# Editing a minibinder against a pyridoxamine 5'-phosphate oxidase domain protein

The target is Pyridoxamine 5'-phosphate oxidase N-terminal domain-containing protein.

Target sequence: MLTDDALSFLREYHLATLSTVGRSGRVHAVPVGFTYEDGVVRVIGSRGTQKFVNAERSGRASICSVDGAQWISFEGPARVSDDPEAVAHAVELYAARYRQPRPNPDRVVLEMTVEKILGSASFRG

Starting binder sequence: SLSDYVQVLAAVGREEESGELFAFIVVSDLNGNILYQSLKKLDESDAEEAFKKLLKSIEKLSKKAKDATFSYDEKEGMRSVDLLVPIKH

This is the structural model for those sequences.
């Protein structure tokens, strides 16, 4: 259960590290923007990049956002979608939190169904 | 069986959508559990020096860690060094 402090953190400008597992079992990590809505974490980016290749293969992802002593982590099943409506929704959420992303005809969205939430004390209810 | 390695990933790279440049470190086990991470925004002028510092730190660690495996990669706008450190005794 997310506290009001956690929900505020998730609305503020905070980037994250998205971690996914590659073929060898090694973790690939990359900085991303992300959004949280109704138990779903979304990350937009370009089709075919390593984070999305890994997530499609493993079916899972992990994301962690840190600002000083405050942090929140989400883990769960993940899928990558190129559905125009899903991508448009994710872009809308991204723009509301961060800024309007540049046009990208190759854009896809990773959608993680949040299974586990960890975080610093103020973020846990 | 048991996780016998820690992975240390250090990189300078760009968040794709914003174009912002970052230095970051991720330490994980082979089960994918994240043990430590950092993420620091960089000015463009600091990118080369930041990566040199990360590389030097990882090289020092690789010399102290018995049987560590070091690799360098440059892909998708990221320059990274990756170290697998065996956990023994």
């Amino acid at each position: 259960m997310l506290t009001d402090d956690a929900l505020s953190f998730l609305r503020e400008y905070h980037l994250a590290t998205l971690s996914t597992v590659g073929r060898s079992g090694r973790v690939h990590a990359v900085p991303v923007g992300f959004t949280y809505e109704d138990g779903v974490v979304r990350v937009i980016g370009s089709r075919g990049t390593q984070k999305f290749v890994n997530a499609e293969r493993s079916g899972r992802a992990s994301i962690c956002s840190v600002d000083g002593a405050q942090w929140i982590s989400f883990e769960g099943p993940a899928r990558v979608s190129d559905d125009p409506e899903a991508v448009a929704h994710a872009v809308e959420l991204y723009a509301a939190r961060y800024r309007q992303p540049r046009p990208n005809p190759d854009r896809v969205v990773l959608e993680m169904t949040v299974e586990k939430i960890l975080g610093s004390a103020s973020f846990r209810g | 069986s048991l996780s016998d390695y820690v992975q240390v990933l250090a990189a300078v790279g760009r968040e794709e959508e914003s174009g912002e440049l970052f230095a970051f470190i991720v330490v994980s086990d082979l089960n994918g559990n994240i043990l430590y991470q950092s993420l620091k925004k960089l000015d463009e002028s600091d990118a080369e020096e930041a990566f040199k510092k990360l590389l030097k730190s990882i090289e020092k660690l690789s010399k102290k860690a018995k049987d560590a495996t070091f690799s360098y990669d440059e892909k998708e706008g990221m320059r990274s060094v990756d170290l697998l450190v065996p956990i023994k005794h």

All structures here are computed, so every effect on binding is a prediction rather than a measurement.

## Round 1: E16K + F24L

Problem: What follows from reversing the charge at binder loop position 16 and putting leucine at position 24 in strand 2?

Solution: E16K + F24L is predicted to impair binding. E16 hydrogen-bonds to target S46 and forms a salt bridge with target K51, whereas K16 lies against target N104. L24 keeps the contacts of F24 with target A29, V30 and P31. The lost acid is a plausible cause, though neither edit is tested alone. The starting design stays.

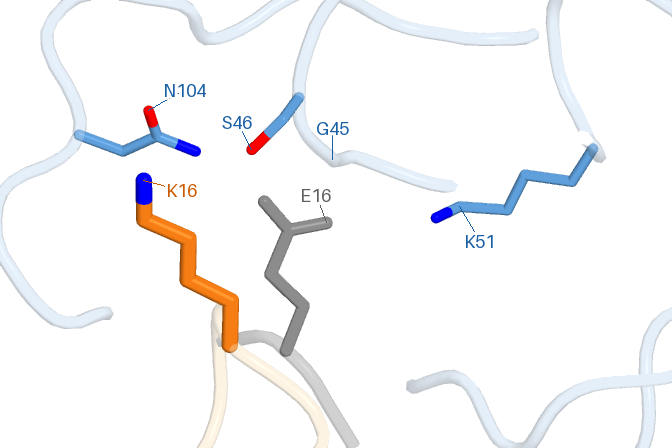
E16K is shown with the old side chain in gray, the new one in orange, and target G45, S46, K51 and N104 in blue. Only one of the repeated predictions is pictured each time, with dashes for its possible hydrogen bonds; only those that persist from model to model count as bonds in the text.

## Round 2: E16S + V26M

Problem: How does the binder fare with serine at 16 and methionine at 26 in strand 2?

Solution: With E16S + V26M, predicted affinity decreases sharply, and the pair is dropped. No reliable bound arrangement emerges. Serine lacks the reach and charge that E16 offers target K51, and methionine might crowd target A29, where V26 rests.

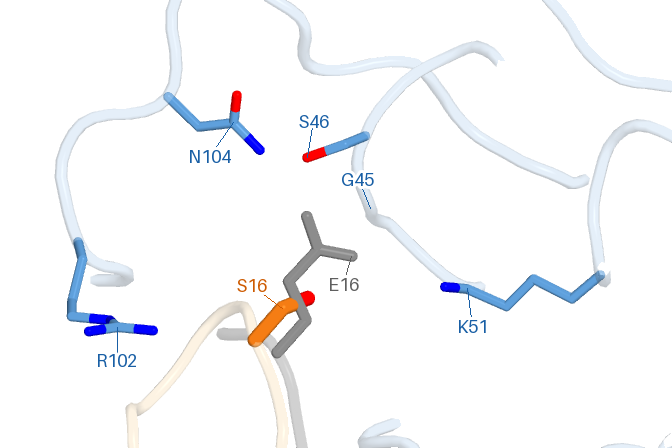
E16S appears with target G45, S46, K51, R102 and N104.

## Round 3: R14W + E16L

Problem: What if the binder's charged R14, in strand 1, and E16 both become hydrophobic?

Solution: R14W + E16L is expected to hurt greatly and is not kept. The binder's placement becomes uncertain. R14 only grazes target P31, so the loss of E16's polar bonds is an easier explanation, although the bulky tryptophan may contribute.

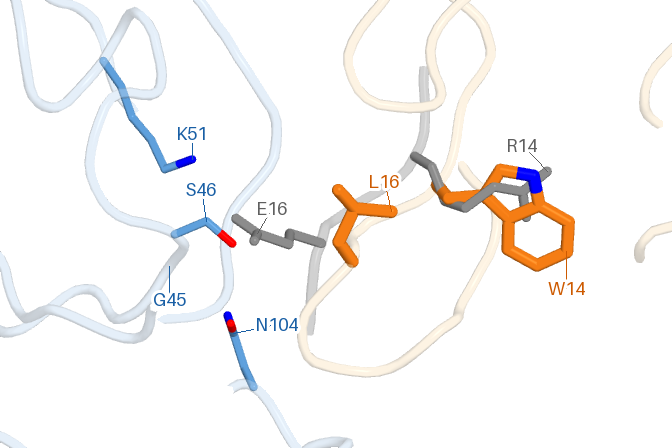
R14W + E16L is drawn with target G45, S46, K51 and N104.

## Round 4: F24W

Problem: What does a larger aromatic ring do at binder position 24?

Solution: The modelled interface improves with F24W, which enters the best design so far. Tryptophan covers target A29, V30 and P31, as phenylalanine does, and adds a hydrogen bond to the A29 backbone. Its ring NH, a donor that phenylalanine lacks, may account for the gain.

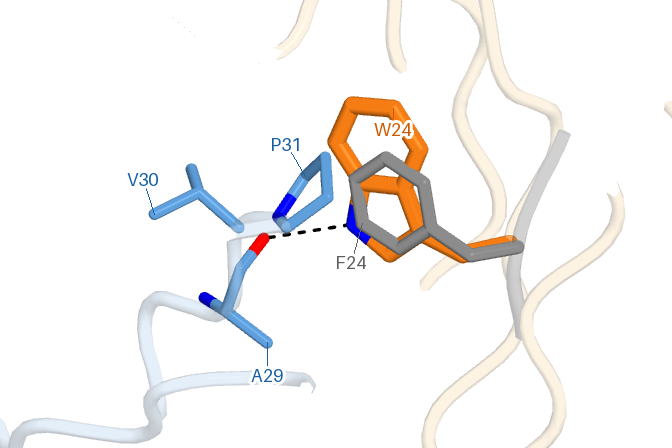
F24W is shown beside target A29, V30 and P31.

## Round 5: E15M

Problem: How does the W24 binder respond to methionine at position 15 in strand 1?

Solution: E15M is predicted to impair binding severely, so E15 stays. The glutamate lies along target L15, P31 and V32. Those nonpolar neighbours might seem to suit methionine, yet the variant cannot be placed with confidence, suggesting that the polar tip matters too.

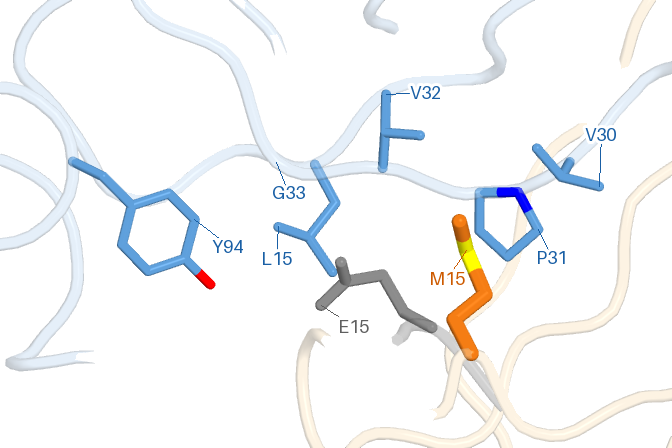
E15M is laid onto the earlier design's pose, with target L15, V30, P31, V32, G33 and Y94.

## Round 6: E16L + E76I

Problem: What happens when two binder loop glutamates become branched hydrophobic residues?

Solution: Predicted affinity decreases steeply with E16L + E76I, and both edits are discarded. The side chain of E16 bonds to target S46 and K51, while E76 touches target T49 and hydrogen-bonds to the Q50 backbone. Hydrocarbon side chains cannot supply such bonds, a likely reason that no dependable complex emerges.

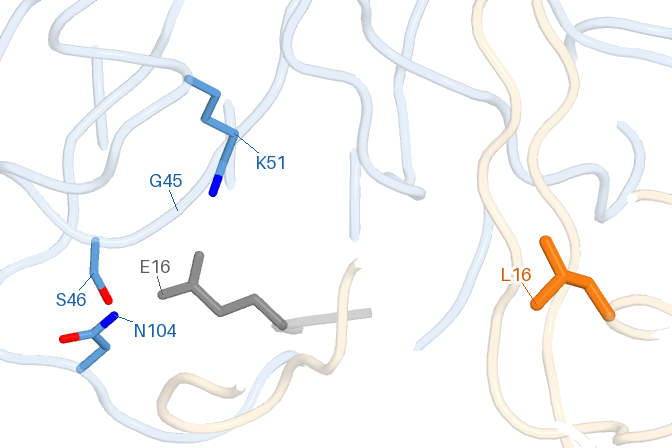
E16L is overlaid on the earlier design's pose, near target G45, S46, K51 and N104.

## Round 7: E16T

Problem: What is the effect of threonine alone at binder position 16?

Solution: E16T is expected to hurt badly, so E16 is retained. Its contacts with target G45, S46 and K51 give way to a hydrogen bond from the T16 backbone to target R102. This edit isolates the position and suggests that the site needs glutamate's length and negative charge.

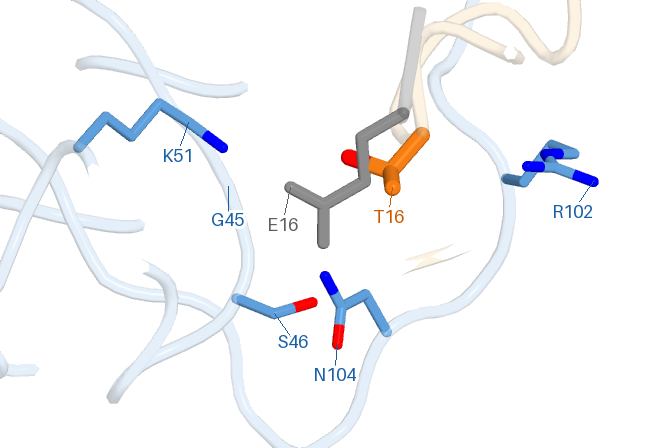
E16T is pictured with target G45, S46, K51, R102 and N104.

## Round 8: Q7V + F22Y

Problem: What comes of valine at 7 in binder strand 1, together with tyrosine at 22 in strand 2?

Solution: The modelled interface deteriorates with Q7V + F22Y, and the pair is set aside. V7 still meets target R26 but lacks glutamine's packing against target V27 and its hydrogen bond to that backbone. Y22 touches target L15 and P31 just as F22 does. This points toward Q7V without clearing F22Y.

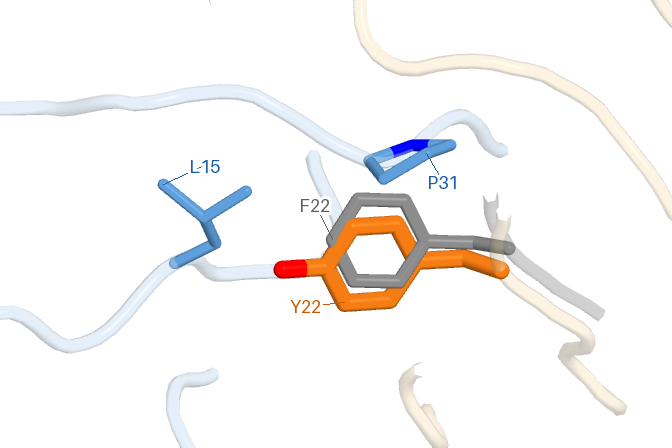
F22Y is shown next to target L15 and P31.

## Round 9: E15H + E16T

Problem: How do histidine and threonine perform in place of the binder's adjacent glutamates at 15 and 16?

Solution: E15H + E16T is predicted to impair binding greatly and is not carried forward. The complex is too uncertain to show what replaces the contacts with target L15, P31, V32, S46 and K51. E16T alone is already very costly, so histidine's share is unknown.

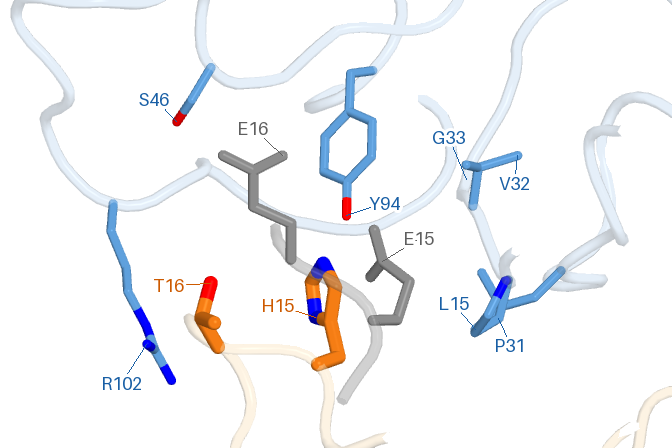
E15H + E16T is laid onto the earlier design's pose, with target L15, P31, V32, G33, S46, Y94 and R102.

## Round 10: E15Y

Problem: What does tyrosine, a ring with a polar tip, do at binder position 15?

Solution: Predicted affinity decreases with E15Y, so glutamate remains. Tyrosine keeps the contacts with target L15, P31 and V32 and adds hydrogen bonds to target Y94 and the G33 backbone. Meanwhile, binder S18 loses target R99, and binder L39 loses target A16. The hydroxyl may explain why tyrosine costs less than methionine.

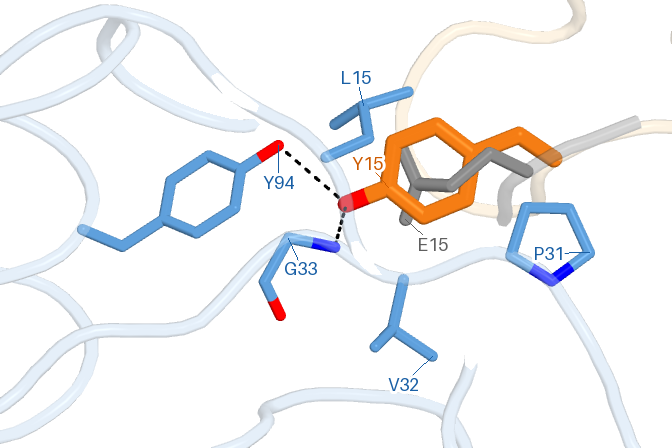
E15Y appears among target L15, P31, V32, G33 and Y94.

## Round 11: K60P

Problem: What if proline replaces K60 in the binder's first helix?

Solution: K60P is expected to help, and it joins F24W in the best design so far. Neither residue touches the target consistently. Elsewhere, binder L9 gains target H28 and A29, and binder E76 bonds to the target K51 backbone, while hydrogen bonds to target R99 and Y13 disappear. Proline tends to disrupt helices and might shift the fold, but the contacts do not establish a cause.

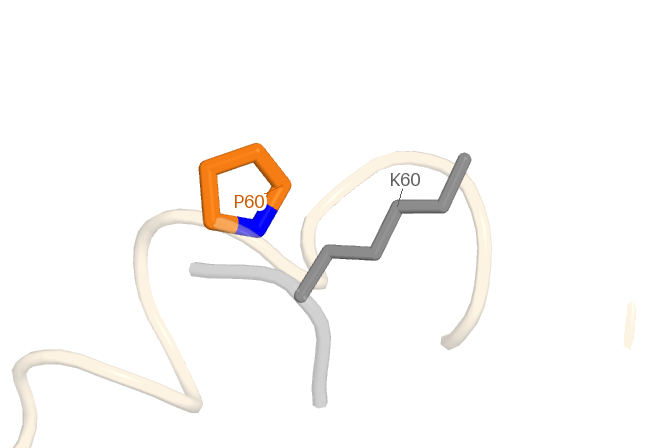
K60P is shown with no target residue close enough to draw.

## Round 12: W24V + S38T

Problem: How does the binder fare with valine at 24 and threonine at 38 in strand 3?

Solution: Predicted affinity increases with W24V + S38T, and both edits are carried forward alongside K60P. V24 gives up tryptophan's hydrogen bond and only brushes target T17, A29 and P31. T38, like serine, scarcely reaches target T17. Binder E15, however, gains hydrogen bonds to target Y94 and the G33 backbone. Both new residues are β-branched and favor strands, so they may help the sheet settle against the target.

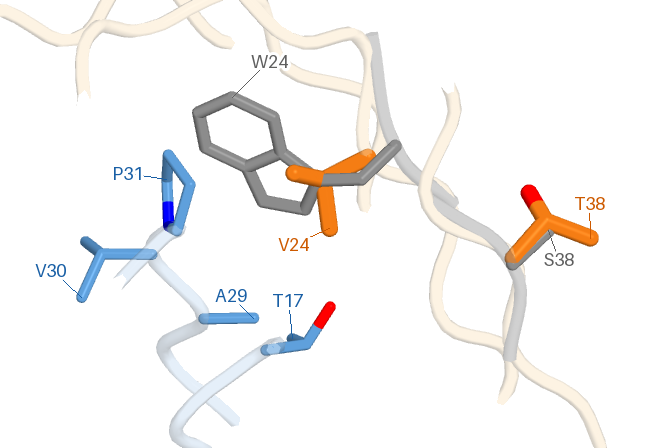
W24V + S38T is drawn with target T17, A29, V30 and P31.

## Round 13: V24F

Problem: What happens if binder position 24 returns to phenylalanine?

Solution: V24F is predicted to impair binding, so valine stays. The ring restores packing against target A29, V30 and P31, but binder M78 loses target P31 and binder E76 loses target H28. It may displace its neighbours. Size alone is not the explanation, since the larger tryptophan outperforms phenylalanine in round 4.

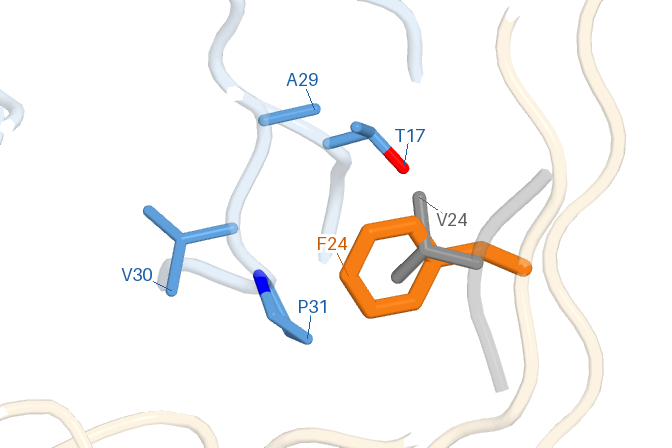
V24F is shown beside target T17, A29, V30 and P31.

## Round 14: G32L

Problem: What is the effect of leucine at binder loop position 32?

Solution: G32L is expected to hurt and is dropped. Glycine lightly touches target G25 and V27, whereas leucine rests on target V21. The added contact does not explain the result; perhaps the loop needs glycine's backbone freedom.

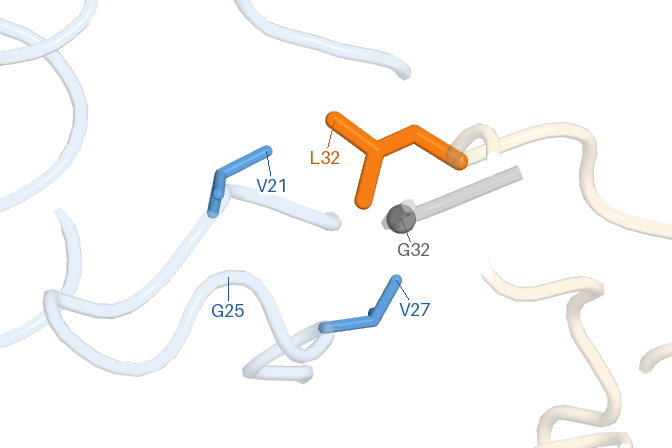
G32L appears with target V21, G25 and V27.

## Round 15: M78Q

Problem: How does glutamine compare with methionine at 78 in binder strand 5?

Solution: With M78Q the modelled interface deteriorates, and methionine is kept. Glutamine trades packing against target V30 and P31 for a hydrogen bond to the target A29 backbone, and binder E76 loses its salt bridge with target K51. This nonpolar patch seems to prefer a hydrophobic partner.

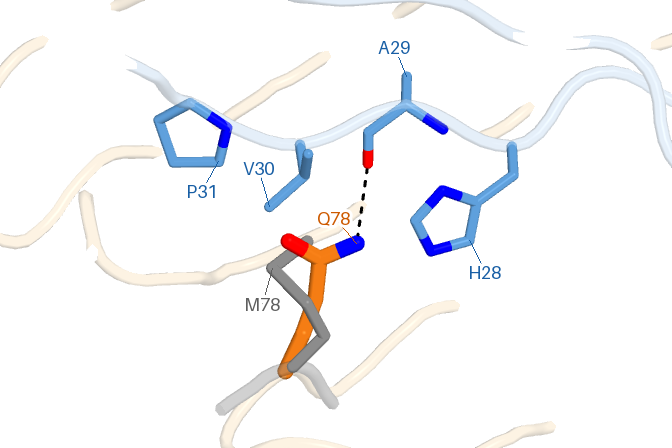
M78Q is pictured with target H28, A29, V30 and P31.

## Round 16: V24F + L39M

Problem: What does phenylalanine at 24 do when paired with methionine at 39 in binder strand 3?

Solution: Predicted affinity decreases with V24F + L39M, and neither edit is kept. F24 presses on target T17, A29 and P31, and M39 adds target L15 and P31 to leucine's contact with A16. As in round 13, binder E76 and M78 lose target H28 and P31, respectively. V24F may again be responsible, while the effect of L39M is unresolved.

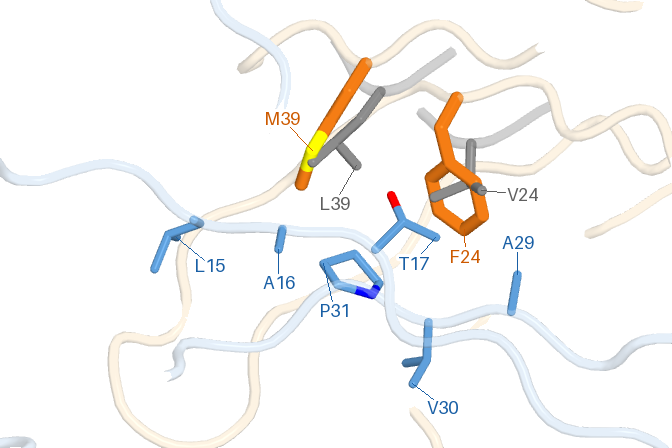
V24F + L39M is drawn with target L15, A16, T17, A29, V30 and P31.

## F24V + S38T + K60P

The best design overall comes from round 12. It carries F24V + S38T + K60P relative to the start, is predicted to bind far better, and has a confidently modelled interface.

Final binder sequence: SLSDYVQVLAAVGREEESGELFAVIVVSDLNGNILYQTLKKLDESDAEEAFKKLLKSIEPLSKKAKDATFSYDEKEGMRSVDLLVPIKH

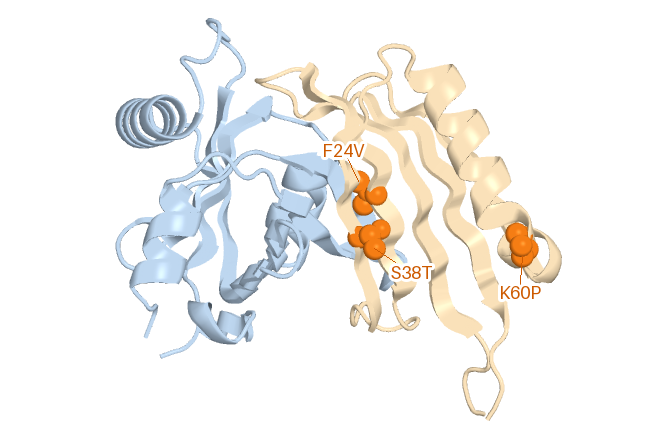
The whole final complex is shown with the target in pale blue, the binder in pale orange, and side chains that differ from the start as orange spheres.

## What this target wants from a binder

The predictions favor glutamates at binder positions 15 and 16. E15 lies along target L15, P31 and V32 and bonds to G33 and Y94, while E16 engages target S46 and K51. Binder E17, E76 and D82 add salt bridges to target R107, K51 and R26, respectively, though none is edited alone.

Around target A29 to P31, the models favor a hydrophobic binder face that includes L9, F22 and M78, with binder Q7 bonding to the target V27 backbone nearby. At binder position 24, valine and tryptophan each outperform phenylalanine, and valine paired with T38 does best. Binder G32 and P60 are also preferred, possibly for their effects on the backbone.

The predictions argue against replacing binder E15 or E16, putting glutamine at 78, or putting leucine at 32. Extra contacts at one position do not by themselves mean higher predicted affinity.